Designing a nanobody against the DnaB-like helicase N-terminal domain

This site asks a binder to cover a largely nonpolar helical surface while accommodating the acidic and polar groups at its edges. The target is the DnaB-like helicase N-terminal domain-containing protein of Acinetobacter baumannii, and the binder is a nanobody. All structures and outcomes here are computed, and none rests on a binding measurement.

Target sequence: MHNIPMEQAVLTALMTVDNSFDVVSNDLDVECFFPERHKQIFQAIADLANENKPYDFVMVEQQLKQKNVIHLMGGSEYLLQMSSEAPS

Starting nanobody: QVQLVESGGGLVQPGGSLRLSCAASGSTRPLFLMGWYRQAPGEQRESVASMLGSRIPLYADSVKGRFTISRDNAKNTVALQMNSLKPEDTAVYYCHAWEIADGELSHYWGQGTQVTVSS

In silico complex, binder last:
Amino acid sequence: MHNIPMEQAVLTALMTVDNSFDVVSNDLDVECFFPERHKQIFQAIADLANENKPYDFVMVEQQLKQKNVIHLMGGSEYLLQMSSEAPS
Amino acid sequence: QVQLVESGGGLVQPGGSLRLSCAASGSTRPLFLMGWYRQAPGEQRESVASMLGSRIPLYADSVKGRFTISRDNAKNTVALQMNSLKPEDTAVYYCHAWEIADGELSHYWGQGTQVTVSS
Repeated sequence: MHNIPMEQAVLTALMTVDNSFDVVSNDLDVECFFPERHKQIFQAIADLANENKPYDFVMVEQQLKQKNVIHLMGGSEYLLQMSSEAPS
Repeated sequence: QVQLVESGGGLVQPGGSLRLSCAASGSTRPLFLMGWYRQAPGEQRESVASMLGSRIPLYADSVKGRFTISRDNAKNTVALQMNSLKPEDTAVYYCHAWEIADGELSHYWGQGTQVTVSS
């Protein structure tokens, strides 16, 4: 409920910066995010990171589809929007 | 309780530069995120630049390439180097921080420093 744009920015950074999960892993968990869609994105990132897999936008999208939760963000469109706004 | 104190604001001509600084006190652990928001009269407060942890800078598109955020975790400070300033950058700039302690997320704000870009 507090700062949705900042939550989006954090999630976007995690999906664009290589090896970024270790920056946040000791401090963030799913409960730090307010909307369920952000909780699911963060969980997918964390799961992929813990399996030593990439967690870019493509990998996270695939994980959300496999978990059958991609509908919680209106489909892949939410991730696509975030990827178009990612820092270069 | 975390306290944030900004400095470095002022009046500058278009194309000029300013450096903002923010010092945090009252935290016993590194702040999760430190950064800068701004608010112009009649507008909503917007994110400008933030440093996530020690090494991940986040920039608004409108300032990318012109502003540089830096952070000194040992001094618990964050700075914003603002170059190629435009009248549209005129605003009150607020230091902002997130603290995560004992599973609880807290947000802190400074009092703000005025930046005016005018000929």

Numbering runs sequentially along each chain, not by an antibody scheme. Every mutation is in the binder, and each variant is built on and compared with the template, the best design so far.

Under Ile100Leu, in CDR3, predicted affinity for the target goes down. Ile100 rests against target Asp27 and Leu28, whereas the variant cannot be placed reliably. The contacts do not explain why moving a methyl branch costs so much here.

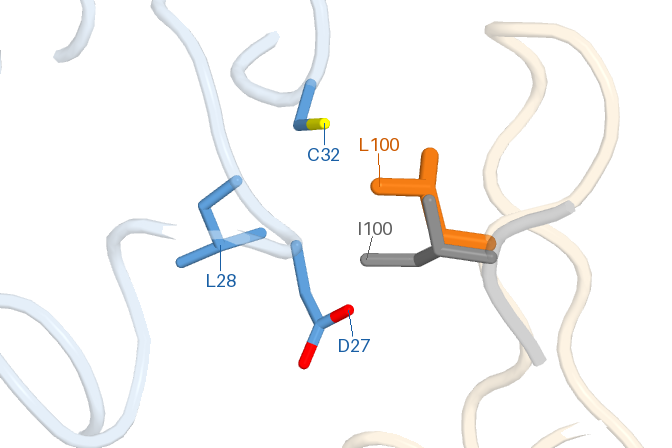
Ile100Leu near Asp27, Leu28 and Cys32, with the old side chain gray, the new one orange and target residues blue. Throughout, dashed lines are the polar contacts of just the one model drawn; the text counts only contacts that most of the models share.

Against the template, Trp98Ile in CDR3 loses on predicted binding. The tryptophan covers target Met6, and with isoleucine no dependable binding mode emerges. In this setting, the smaller side chain may leave too much space unfilled.

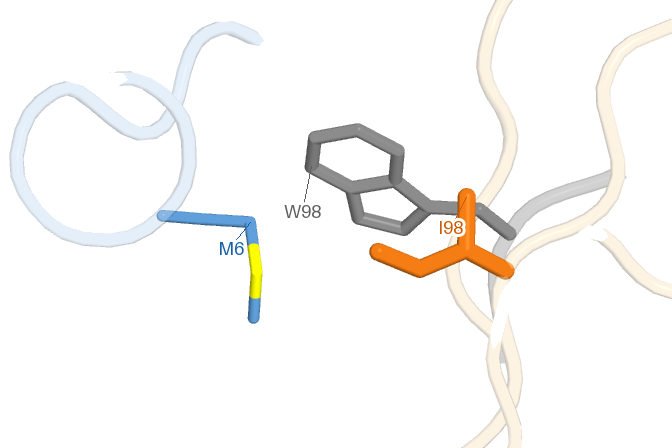
Trp98Ile beside target Met6.

His107Asp, also in CDR3, gives rough parity in predicted affinity. Neither residue holds a lasting contact with the target, so the new charge has no evident partner. Binder Ile100 picks up target Cys32, to little apparent effect.

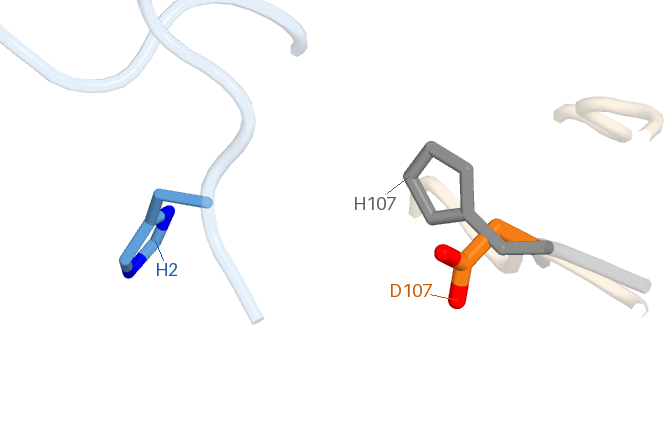
His107Asp near target His2.

The variant combining Arg29Ser in CDR1, Leu58Met in CDR2 and His107Asp is expected to bind about as well as the template. Positions 29 and 107 make no steady contact before or after. Met58 keeps leucine's contact with target Ala9 and adds Ala13, while binder Phe32 loses target Val24, so gain and loss may cancel.

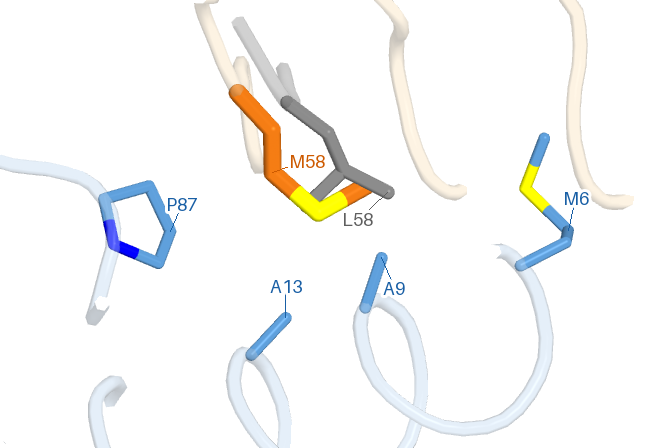
Leu58Met among target Met6, Ala9, Ala13 and Pro87.

The modelled outcome of Gly53Tyr, in CDR2, is a loss of engagement. The glycine only grazes target Val23, and the tyrosine variant has no trustworthy placement. A large ring may not fit there, or the loop may need glycine's backbone freedom.

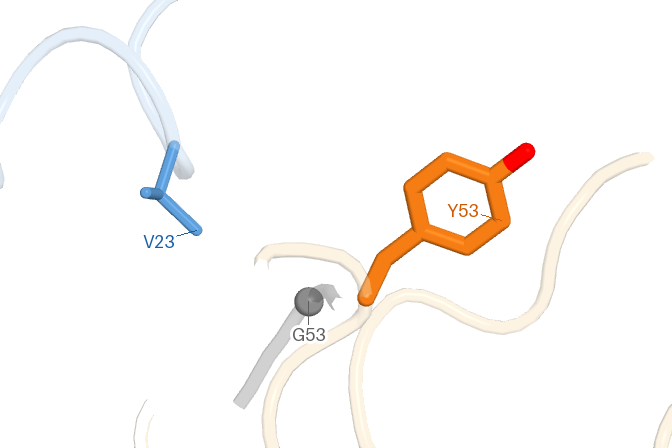
Gly53Tyr near target Val23, with the variant laid onto the template's pose.

With Leu52Ser in CDR2 plus Ile100Val and Leu105Ile in CDR3, the variant is predicted to bind more weakly. In the template, Leu52 meets target Val24, Ile100 meets Asp27 and Leu28, and Leu105 brushes Cys32. The variant's position is uncertain. Reduced nonpolar coverage is a plausible cause, but no single mutation can be blamed.

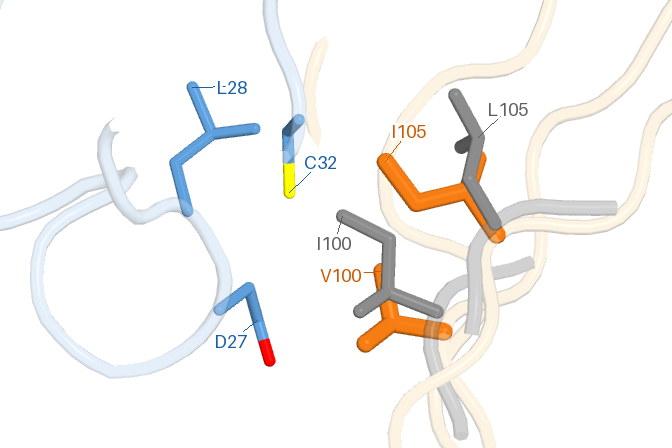
Ile100Val and Leu105Ile near target Asp27, Leu28 and Cys32, with the variant laid onto the template's pose.

Under Ile56Leu, in CDR2, expected affinity falls. Ile56 sits against target Val17, Ser20 and Val23, while the leucine variant finds no convincing fit. The two residues are the same size, so leucine's more distant branch may be awkward in this space.

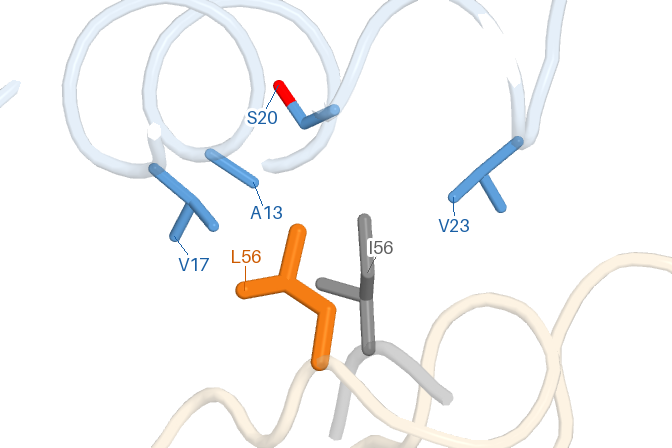
Ile56Leu among target Ala13, Val17, Ser20 and Val23.

Against the template, His107Glu wins on predicted binding. Where histidine had no steady partner, glutamate forms a hydrogen bond to target Asn3, perhaps because it reaches farther than aspartate could in this arrangement. Binder Ile100 also gains target Cys32, but it did so under His107Asp without benefit, which points to the hydrogen bond. This variant becomes the template.

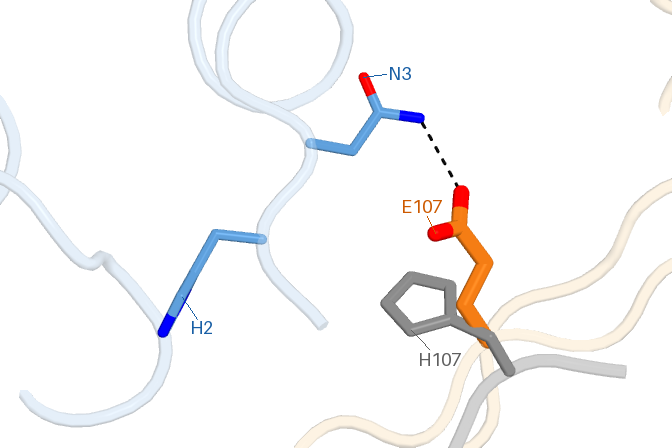
His107Glu beside target His2 and Asn3.

Gly103Lys, in CDR3, leaves predicted affinity about level. Glycine only skims target Asp29 and Cys32, whereas lysine lies along Asp29 and forms a salt bridge with it. Possibly offsetting this, binder Tyr37 in the framework loses its hydrogen bond to target Asn3, and binder Ile100 loses target Cys32. The template stays.

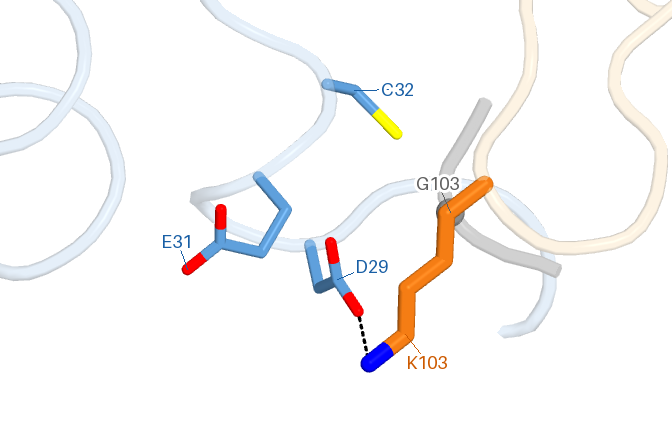
Gly103Lys near target Asp29, Glu31 and Cys32.

The variant combining Trp98Ile, Ile100Leu and Gly103Lys is predicted to bind more strongly than the template. Ile98 keeps target Met6 but gives up Glu7, Leu100 keeps Asp27 and Leu28 but gives up Cys32, and Lys103 touches Cys32 while pairing with Asp29. The nanobody also shifts, bringing its Phe32 onto target Val10 and its Leu58 onto Ala13 and Thr16. In exchange, binder Phe32, Leu33 and Tyr37 release target Asp27, Met6 and Asn3, respectively.

None of these mutations helped alone, and the first two hurt, although they were tried before Glu107 was present. Together they may let the binder settle differently against the helices. All three are carried forward.

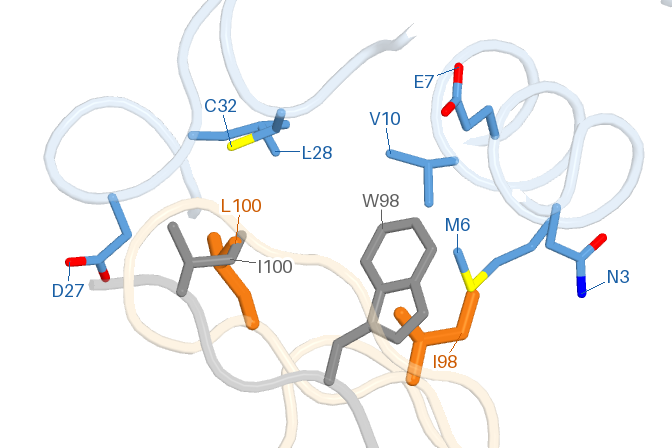
Ile100Leu and Trp98Ile with target Met6, Val10, Asp27, Leu28 and their neighbors.

For Leu58Val, Lys103His and the CDR3 mutation Ser106Tyr together, the computed outcome is a loss of engagement. Val58 retains target Val17 and Pro87 but no longer reaches Ala13 or Thr16. His103 replaces the salt bridge to target Asp29 with a hydrogen bond, and position 106 still only brushes Met6. Either the shorter reach or the lost charge pairing could be responsible.

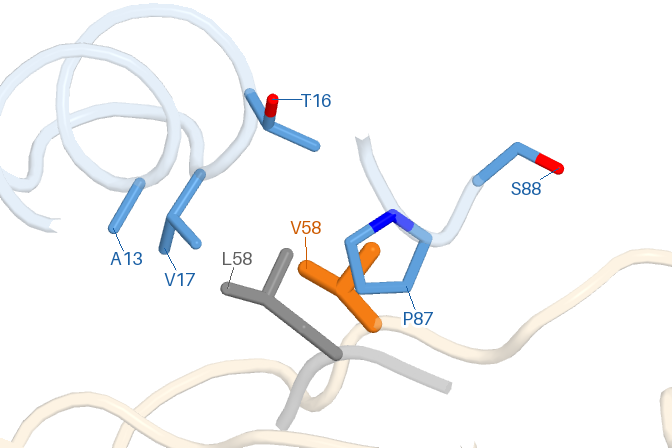
Leu58Val among target Ala13, Thr16, Val17 and Pro87.

With Leu105Arg, the variant is predicted to bind far more weakly. Leu105 nestles among target Met6, Leu28 and Cys32, and with arginine the complex cannot be modelled with any assurance. Burying a long, charged side chain in that nonpolar patch is probably costly.

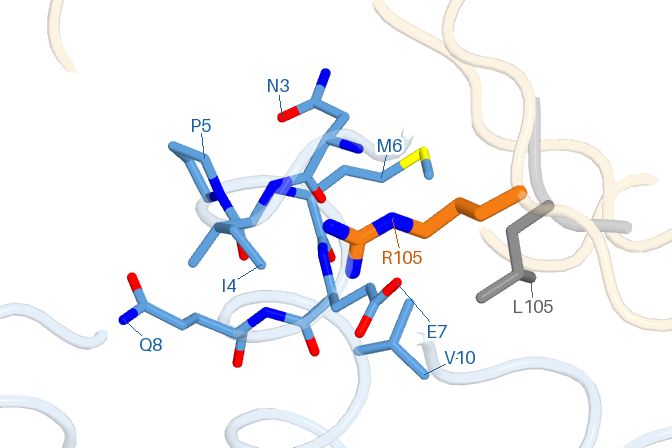
Leu105Arg near target Asn3, Met6, Glu7 and Val10, with the variant laid onto the template's pose.

Under Phe32Leu in CDR1 with Glu104Arg and Glu107Asp in CDR3, predicted affinity rises greatly. Leu32 keeps target Val10 and Val24 but releases Leu28, and binder Ile98 gains Val10. Asp107 preserves glutamate's hydrogen bond to target Asn3 and its contact with Met6, so the shorter acid now suffices. Position 104 has no steady partner either way, though a positive charge may suit this acidic target. These modest contact changes do not explain so large a gain, and no mutation can be singled out. All three enter the template.

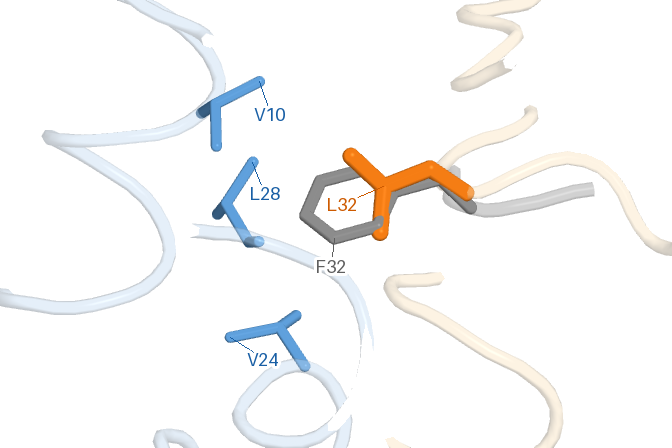
Phe32Leu among target Val10, Val24 and Leu28.

Against the template, Asp107Tyr loses heavily on predicted binding. The ring lies against target His2, Asn3 and Met6, but the hydrogen bond to Asn3 disappears and the nanobody moves. Binder Tyr37 gains target Met6 and binder Leu52 gains Ala13 and Leu14, while binder Leu32 loses Val10 and Val24 and binder Leu58 loses Val17. Added bulk seems a poor substitute for the polar anchor.

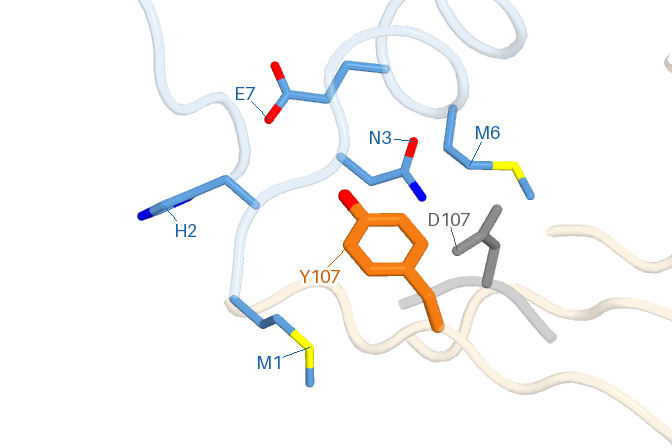
Asp107Tyr near target Met1, His2, Asn3, Met6 and Glu7.

Leu58Trp brings a predicted loss of affinity. Tryptophan keeps target Thr16 and Pro87 but loses Ala13 and Val17, and the backbone hydrogen bond between binder Tyr59 and target Ser88 breaks. The rigid ring is probably too large to sit where leucine does.

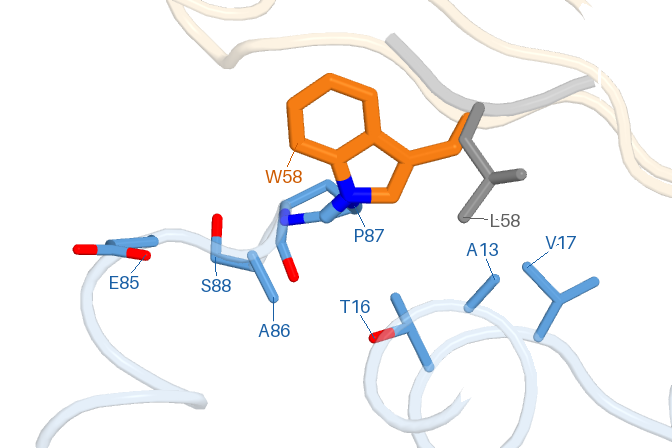
Leu58Trp near target Ala13, Thr16, Val17, Pro87 and Ser88.

The variant combining Tyr59Phe in CDR2 with Lys103Val and Leu105Tyr is expected to bind far more weakly than the template. Phe59 loses the backbone bond to target Ser88, and Val103 trades the Asp29 salt bridge and Cys32 for contact with Glu31. Tyr105 keeps target Met6 but leaves Leu28, Cys32 and Phe33, hydrogen bonding instead to Glu7 and the Asn3 backbone. As the binder shifts, it gains some contacts elsewhere, but its Leu32 loses target Val10 and its Leu58 loses Thr16 and Val17. The new polar bonds apparently cannot repay these combined losses.

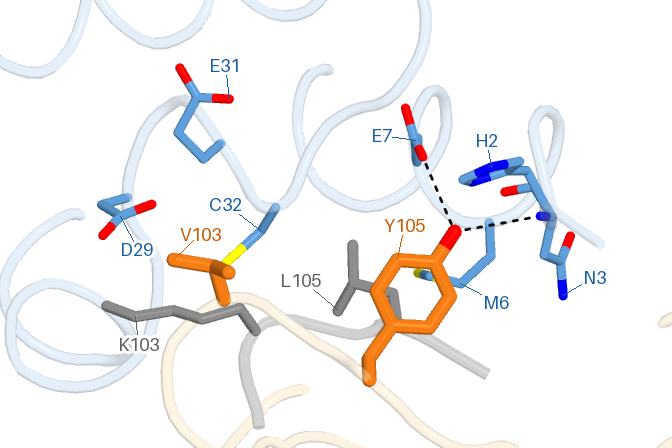
Leu105Tyr and Lys103Val near target Asn3, Met6, Glu7, Asp29, Glu31 and Cys32.

The modelled outcome of Ile56Ala is improved engagement. Alanine gives up target Ser20 and Val23 and only grazes Val17. Binder Leu52 gains target Ala13, while binder Asp61 loses its hydrogen bond to Ser88. Given the earlier loss with leucine, this spot may be cramped, so that trimming it lets CDR2 settle closer. The mutation is kept.

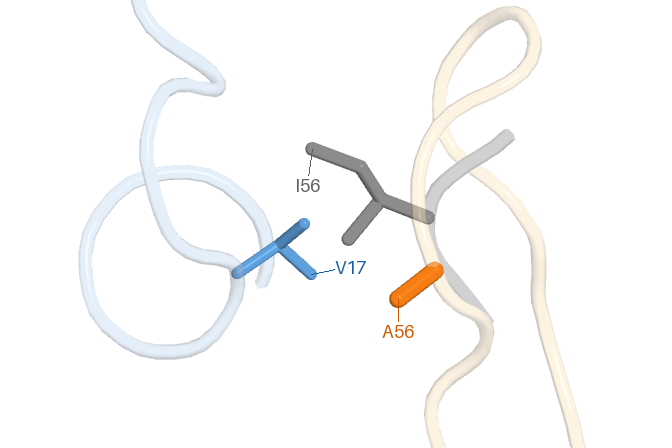
Ile56Ala near target Val17, with the old binder laid onto the new pose.

This last template is the best design overall, with a confidently modelled interface and far better predicted binding than the start. It carries Phe32Leu, Ile56Ala, Trp98Ile, Ile100Leu, Gly103Lys, Glu104Arg and His107Asp.

Final nanobody: QVQLVESGGGLVQPGGSLRLSCAASGSTRPLLLMGWYRQAPGEQRESVASMLGSRAPLYADSVKGRFTISRDNAKNTVALQMNSLKPEDTAVYYCHAIELADKRLSDYWGQGTQVTVSS

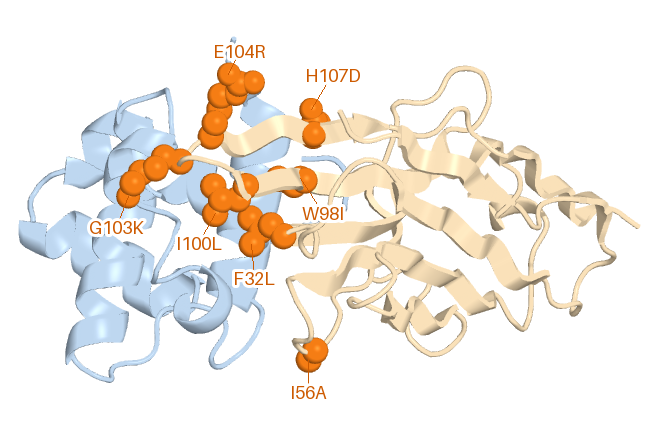
The final complex, with the target pale blue, the binder pale orange and side chains that differ from the start as orange spheres.

The predictions favor medium-sized aliphatic side chains across the center of this site. Binder Leu32 and Ile98 cover target Val10, Ile98 and Leu105 cover Met6, and Leu100 and Leu105 cover Leu28. In CDR2, Leu52 and Leu58 share target Ala13 and extend over Leu14, Val23, Thr16 and Val17, ideally with a small residue at binder position 56.

At the edges, they favor an acid at binder position 107 to accept a hydrogen bond from target Asn3. The best design also pairs binder Lys103 with target Asp29 and binder Arg29 with target Asp27, though neither salt bridge shows a benefit in isolation. Binder Arg55 adds a hydrogen bond to the backbone of target Asn19.

The predictions argue against large aromatic rings at binder positions 53, 58 and 107, leucine at 56 and arginine at 105. They also favor judging CDR3 mutations in combination, since Ile98 and Leu100 each lose alone yet both belong to the best design.